Engineer: The target is the FAD assembly factor SdhE from Alphaproteobacteria.

Target sequence: MTDASRTPGSQSIPKGAARDSRRKKVLFRCWHRGMKEMDLLLGGFADAEIDSLDEKEMQELEHLLTAHDQDLYAWMTGRKPLPQEWDGPLYRRIIAYHEKAGPAGFSK

Starting binder: MEELIKPQKKLLKSMGLDVNDVDVEEDEGNGLVYIFLKNSDLMAQAEKADPNDDNRFKVVLGLDAKDYIELEVDKDGIVEPKTDEYLDFIKRQ

Analyst: All structures and outcomes here are computed predictions, with no experiment to confirm them.

Engineer: The first trial is Q45S+D64N. Binder Q45 rests against target F28 and H32 and hydrogen-bonds to the H32 backbone, while binder D64 grazes F28. Does predicted binding go down?

Analyst: Yes, sharply, so the starting design remains the current lead. No reliable binding position emerges. Serine may be too short to replace glutamine, though either mutation could be responsible.

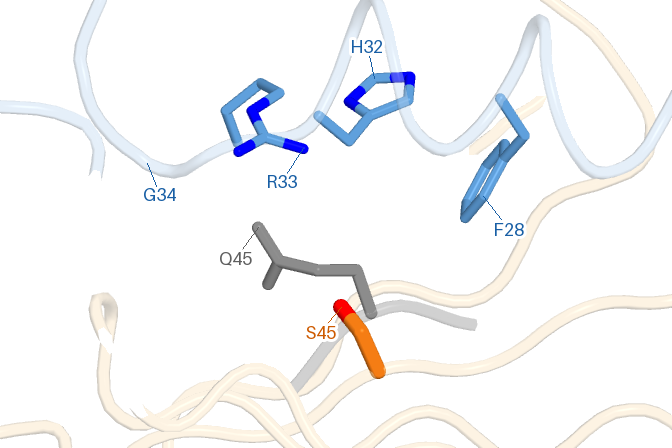
Q45S overlaid on the earlier pose near target F28 and H32, with the old side chain gray, the new one orange and target residues blue. Each close-up shows one of several predicted models, with close polar atoms joined by dashes; the description keeps to bonds found in a majority of the models.

Engineer: Binder E25 forms a salt bridge with target R29. Rate E25I+Q45E, which also replaces the glutamine against target F28 and H32: helps, hurts or neutral?

Analyst: It hurts predicted binding badly, leaving no trustworthy pose. Isoleucine cannot form that salt bridge, and glutamate lacks glutamine's hydrogen-bond donor. Either loss could matter.

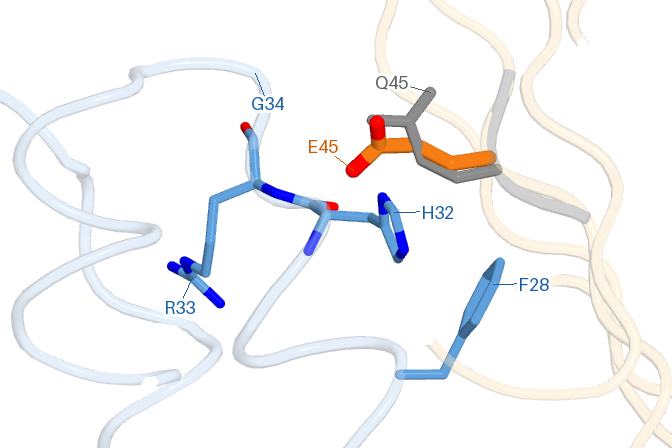
Q45E overlaid on the earlier pose, beside target F28 and H32.

Engineer: The backbone of binder loop residue G29 hydrogen-bonds to target H68. Would binding be better or worse after G29A?

Analyst: Better, in the prediction, and this becomes the current lead. A29 lies against target H68 in place of the hydrogen bond, and binder N30 gains packing with target D69. The methyl group probably adds contact surface and may steady the loop.

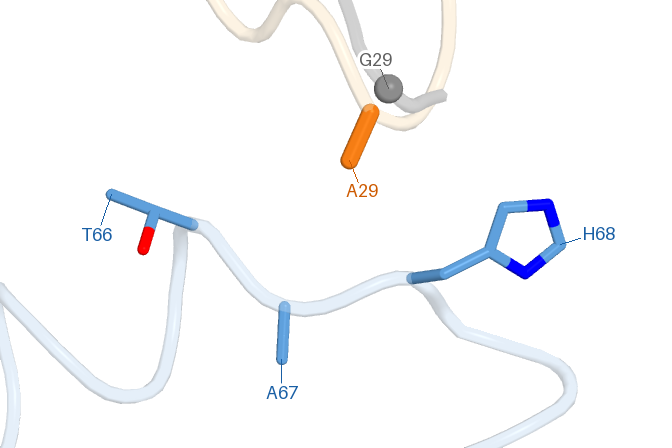
G29A beside target T66, A67 and H68.

Engineer: G62, in the binder's fourth strand, only brushes target F28. After G62L, does modelled binding fall?

Analyst: Yes, a long way. L62 reaches target F28 and H32, but binder Y34 loses its hydrogen bond to the H32 backbone, and binder V60 loses its H32 contact. The added bulk seems to displace useful neighbors.

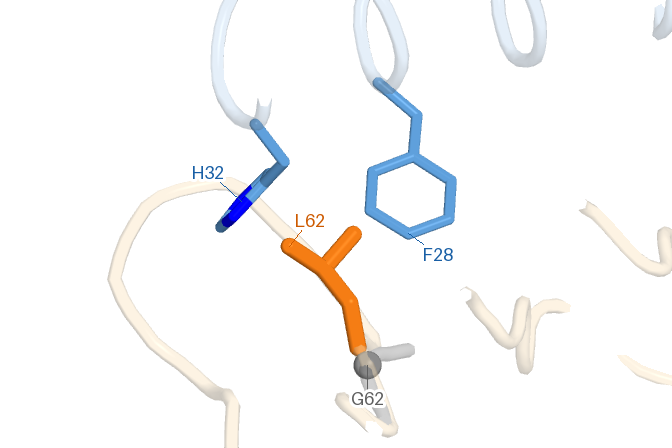
G62L with target F28 and H32.

Engineer: How do you rate L32Q+E47K? Binder L32, in the second strand, leans on target R33, while binder E47 has no lasting target contact.

Analyst: It helps predicted binding, and both mutations join the current lead. Q32 hydrogen-bonds to the target R33 backbone, while K47 makes no steady contact. The binder gives up D23's salt bridge to target K25 and Q45's hydrogen bond. The new bond is a plausible source of the gain, but the two mutations are not separated here.

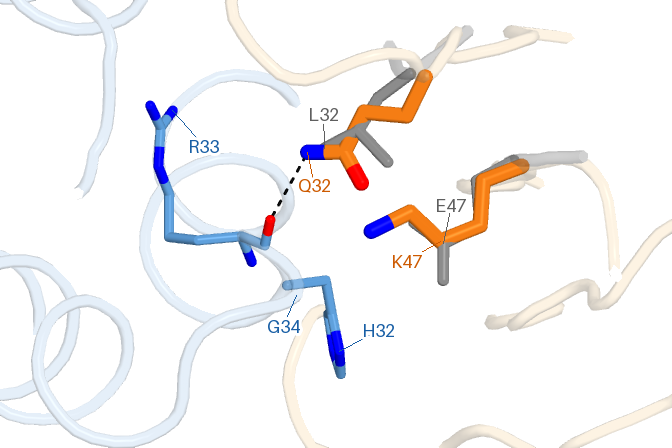
L32Q+E47K, shown with target H32, R33 and G34.

Engineer: Q32W+Y34D replaces that glutamine and binder Y34, which contacts target F28 and R29 and bonds to the target H32 backbone. Better or worse?

Analyst: Much worse, as computed. W32 lies against target R33, and D34 forms a salt bridge with target R29, but both bonds to the target backbone disappear. A charge pair apparently cannot make up for those bonds and the tyrosine ring.

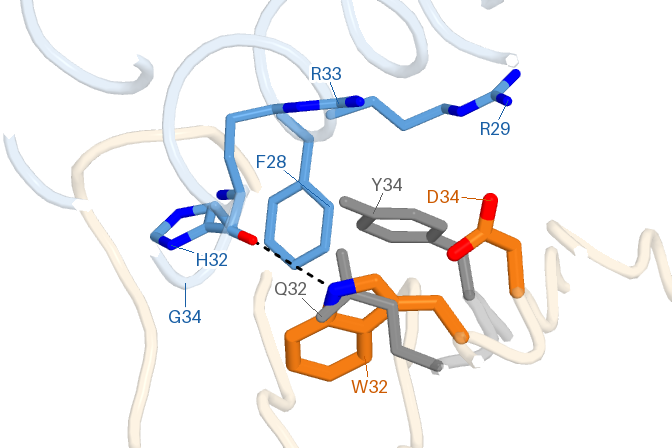
Q32W+Y34D among target F28, R29, H32 and R33.

Engineer: D27, in the binder's first strand, only skims target R29, R33, L65 and T66. Does D27N lower predicted binding?

Analyst: Yes, it does. N27 remains at the fringe, and binder Q45 loses its packing with target H32. Since the shape hardly changes, the negative charge may be useful near the target's arginines even without a salt bridge.

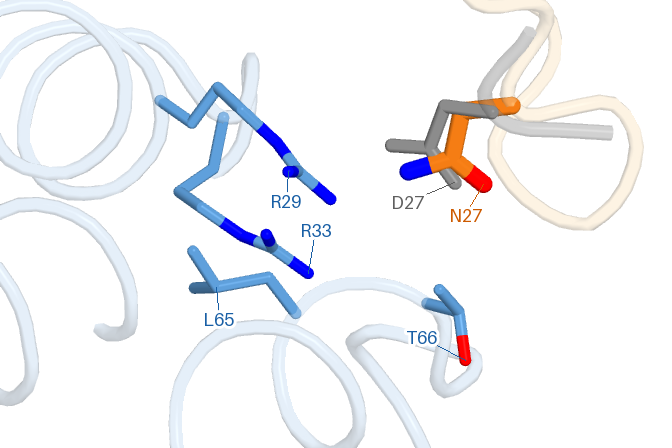
D27N near target R29, R33, L65 and T66.

Engineer: Rate D27E+K66V. It changes the same fringe aspartate and binder loop residue K66, which lies against target W31 and pairs with target D47.

Analyst: It hurts in the model. E27 gains salt bridges to target R29 and R33, but V66 has no steady contact, and binder A65 loses its hold on target L27 and H32. Damage to that loop probably outweighs the new bridges.

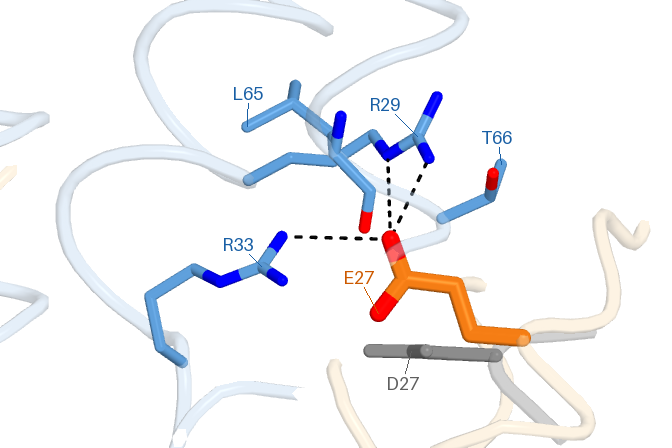
D27E with target R29 and R33.

Engineer: Would Q8M+Q45K bind better or worse? Q8, in the binder's first helix, makes no consistent contact, and binder Q45 sits against target F28 and H32.

Analyst: Better, by prediction, so both enter the current lead. M8 has no steady contact either, and K45 rests on target H32. Binder D23 regains its bridge to target K25, while binder E25 loses its bridge to target R29. These contacts do not clearly explain the gain, and neither mutation can take sole credit.

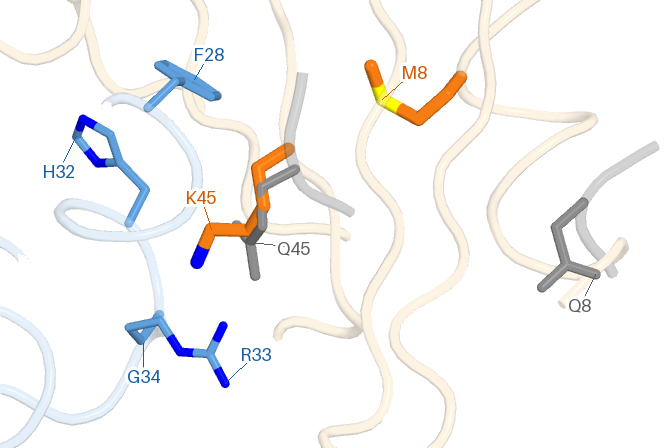
Q8M+Q45K, shown with target F28 and H32.

Engineer: Binder F36 covers target K25 and R29, and binder M43 meets target F28. After F36E+M43L, is binding expected to drop?

Analyst: Yes, it is. E36 hydrogen-bonds to target S21 and pairs with target K25 but no longer covers R29. L43 contacts target K25 and F28. A ring across the long carbon stems of lysine and arginine may suit this patch better than an opposite charge.

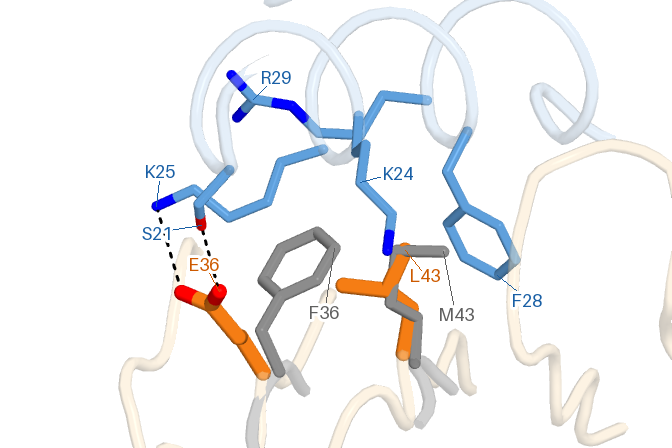
F36E+M43L near target S21, K25, F28 and R29.

Engineer: Binder K45, in the third strand, lies against target H32. Does K45M help, hurt or do nothing?

Analyst: It hurts predicted binding. M45 still touches target H32, and binder E25 even recovers its salt bridge, so the contacts offer little explanation. Methionine is similarly long, which suggests that lysine's charged tip contributes.

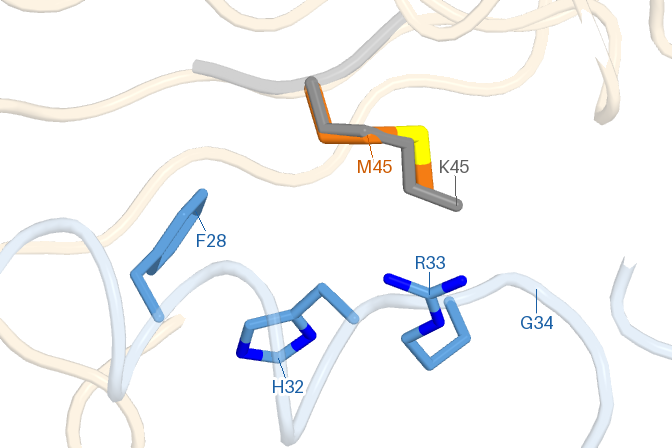
K45M beside target F28 and H32.

Engineer: Binder N30 hydrogen-bonds to the backbone of target A67 and D69, and binder Y34 engages target F28, R29 and H32. Better or worse after N30L+Y34T?

Analyst: Far worse in the prediction, which cannot place the binder with confidence. Leucine's side chain cannot hydrogen-bond and threonine lacks tyrosine's reach, so two anchors probably go at once.

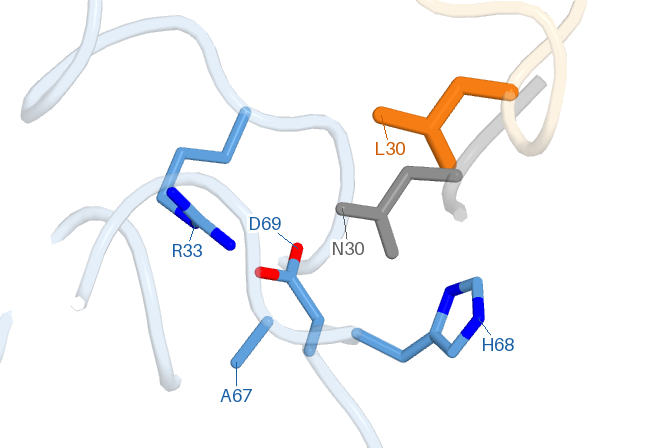
N30L near target A67, H68 and D69.

Engineer: Binder Q32 bonds to the target R33 backbone, and L37, on the same binder strand, has no stable target contact. Does computed binding decline with Q32L+L37P?

Analyst: Yes, it declines. L32 returns to packing against target R33 without the hydrogen bond, and P37 gains no contact. That fits a preference for glutamine, but proline often disrupts strands and could equally be the cause.

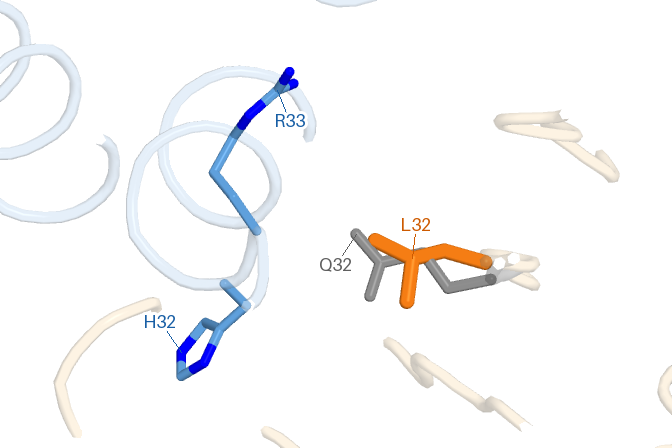
Q32L with target H32 and R33.

Engineer: Rate D27L+A44K. Binder D27 lightly touches target R33 and L65, and binder A44 just reaches target F28.

Analyst: It hurts severely, with no dependable complex predicted. Removing the acid may cost some attraction, and a long lysine may not fit where alanine sits. Their shares are unknown.

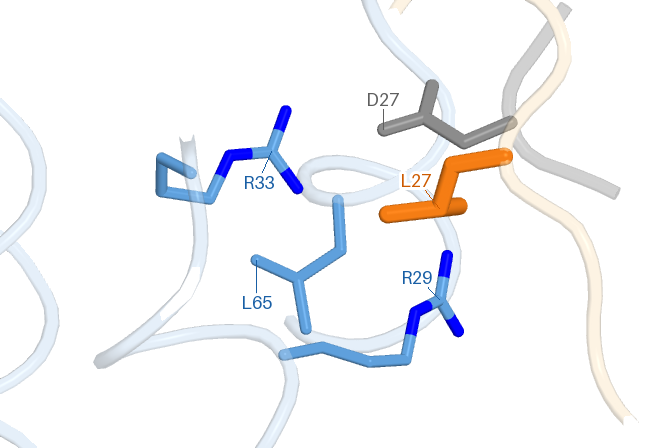
D27L near target R29, R33 and L65.

Engineer: Y68, in the binder's fifth strand, sits against target H32. Would Y68R bind better or worse?

Analyst: Worse, the model suggests. R68 keeps contact with target H32, and binder E25 regains its bridge, so no lost contact accounts for it. An aromatic ring may simply be a better partner for this histidine.

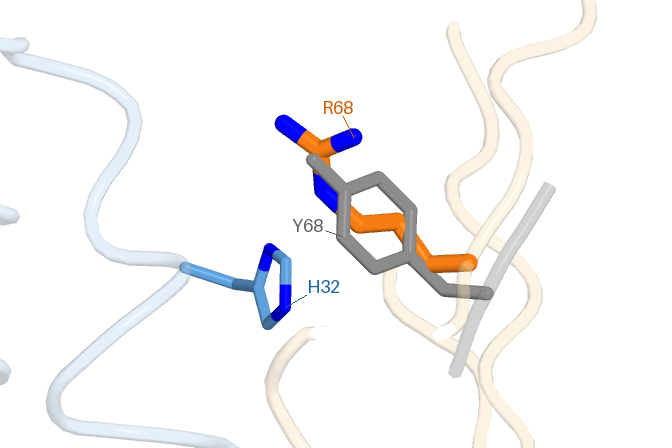
Y68R beside target H32.

Engineer: F36T+Y68L replaces the binder ring on target K25 and R29 and the one on target H32. Does predicted binding go down?

Analyst: Yes, steeply. T36 retains only target K25, and L68 hardly reaches target H32. Both smaller side chains cover less of the target, which likely explains the combined loss.

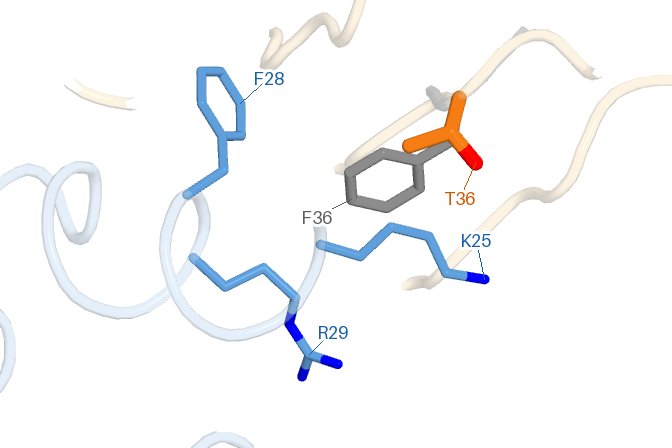
F36T with target K25, F28 and R29.

Engineer: What is your rating for D27N+K45S? Binder D27 skirts target R33 and L65, and binder K45 leans on target H32.

Analyst: It hurts modelled binding. N27 bonds to the target L65 backbone and meets target T66, while S45 scarcely touches target F28 and H32. Binder N30 and Q32 shift their hydrogen bonds. D27N is already unfavorable alone, so serine's shorter reach is only a possible extra cost.

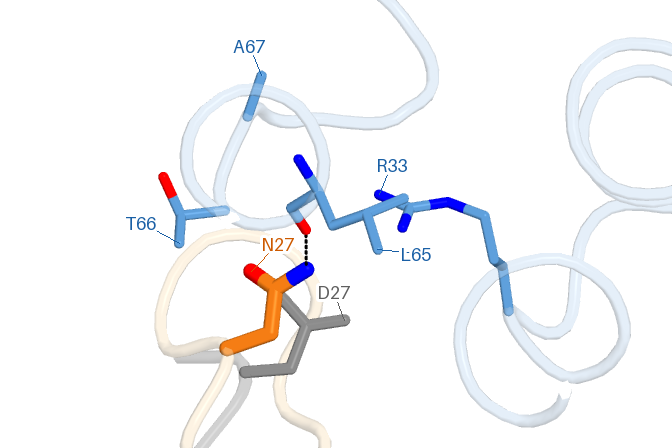
D27N beside target R33, L65 and T66.

Engineer: Binder loop residue A65 nestles against target L27 and W31, and its backbone bonds to target H32. Better or worse with A65M?

Analyst: Worse, as predicted. M65 contacts target W31 and D47, but the L27 contact and backbone bond vanish, along with binder K66's bridge to target D47. The larger side chain seems to push the loop out of position.

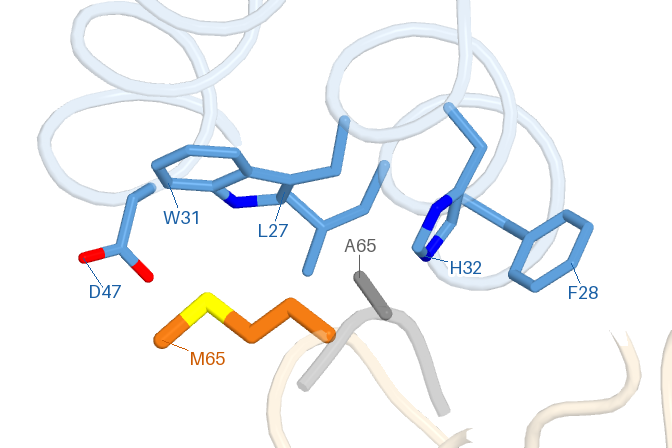
A65M among target L27, W31, H32 and D47.

Engineer: Binder A29 rests against target H68. After A29W, does predicted binding weaken?

Analyst: Yes, it weakens. W29 still contacts target H68, and binder N30 gains a hydrogen bond to it, so the contacts leave the reason unclear. Perhaps the loop accommodates a methyl group more easily than a large ring.

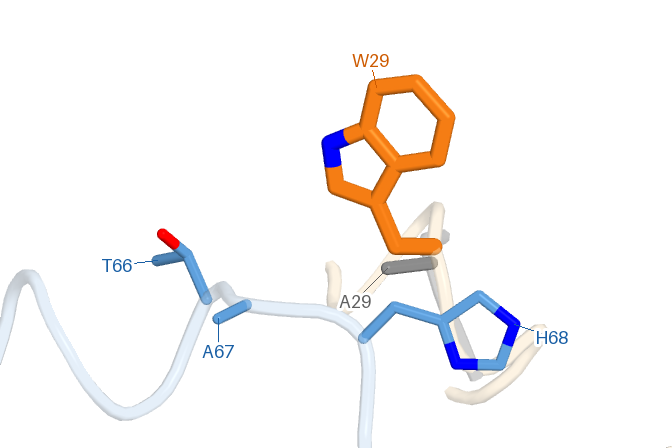
A29W beside target T66, A67 and H68.

Engineer: Which design comes out best overall?

Analyst: The one carrying Q8M+G29A+L32Q+Q45K+E47K. Its predicted binding is far better than the starting design's, and its interface is modelled with confidence.

Final binder: MEELIKPMKKLLKSMGLDVNDVDVEEDEANGQVYIFLKNSDLMAKAKKADPNDDNRFKVVLGLDAKDYIELEVDKDGIVEPKTDEYLDFIKRQ

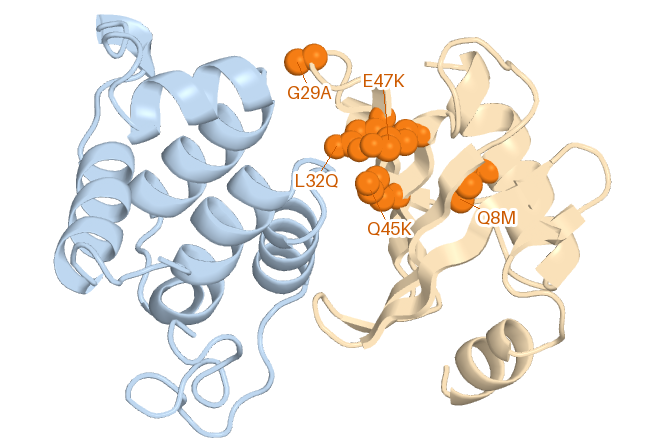
The final complex, with the target pale blue, the binder pale orange and side chains that differ from the start as orange spheres.

Engineer: What does this target want from a binder?

Analyst: The predictions favor a sheet that covers target K25, F28, R29 and H32, using aromatic rings at binder positions 34, 36 and 68, supported by hydrophobic M43 and V60. Binder position 45 appears to prefer a long side chain with a hydrogen-bond donor, and lysine beats methionine there. Binder N30, Q32 and Y34 supply hydrogen bonds to the backbone of the target's loops.

Small residues are favored at three binder sites: alanine at 29 against target H68, glycine at 62 near target F28, and alanine at 65 against target L27 and W31. Around the edge, the best design keeps binder D23 paired with target K25, binder K66 paired with target D47, and binder D27 near target R33.

The predictions argue against adding bulk at the small sites, removing the aromatic rings, or trading packing and backbone bonds for extra salt bridges. Binder M8 and K47 arrive only alongside other mutations and make no steady target contact, so their own value is unknown.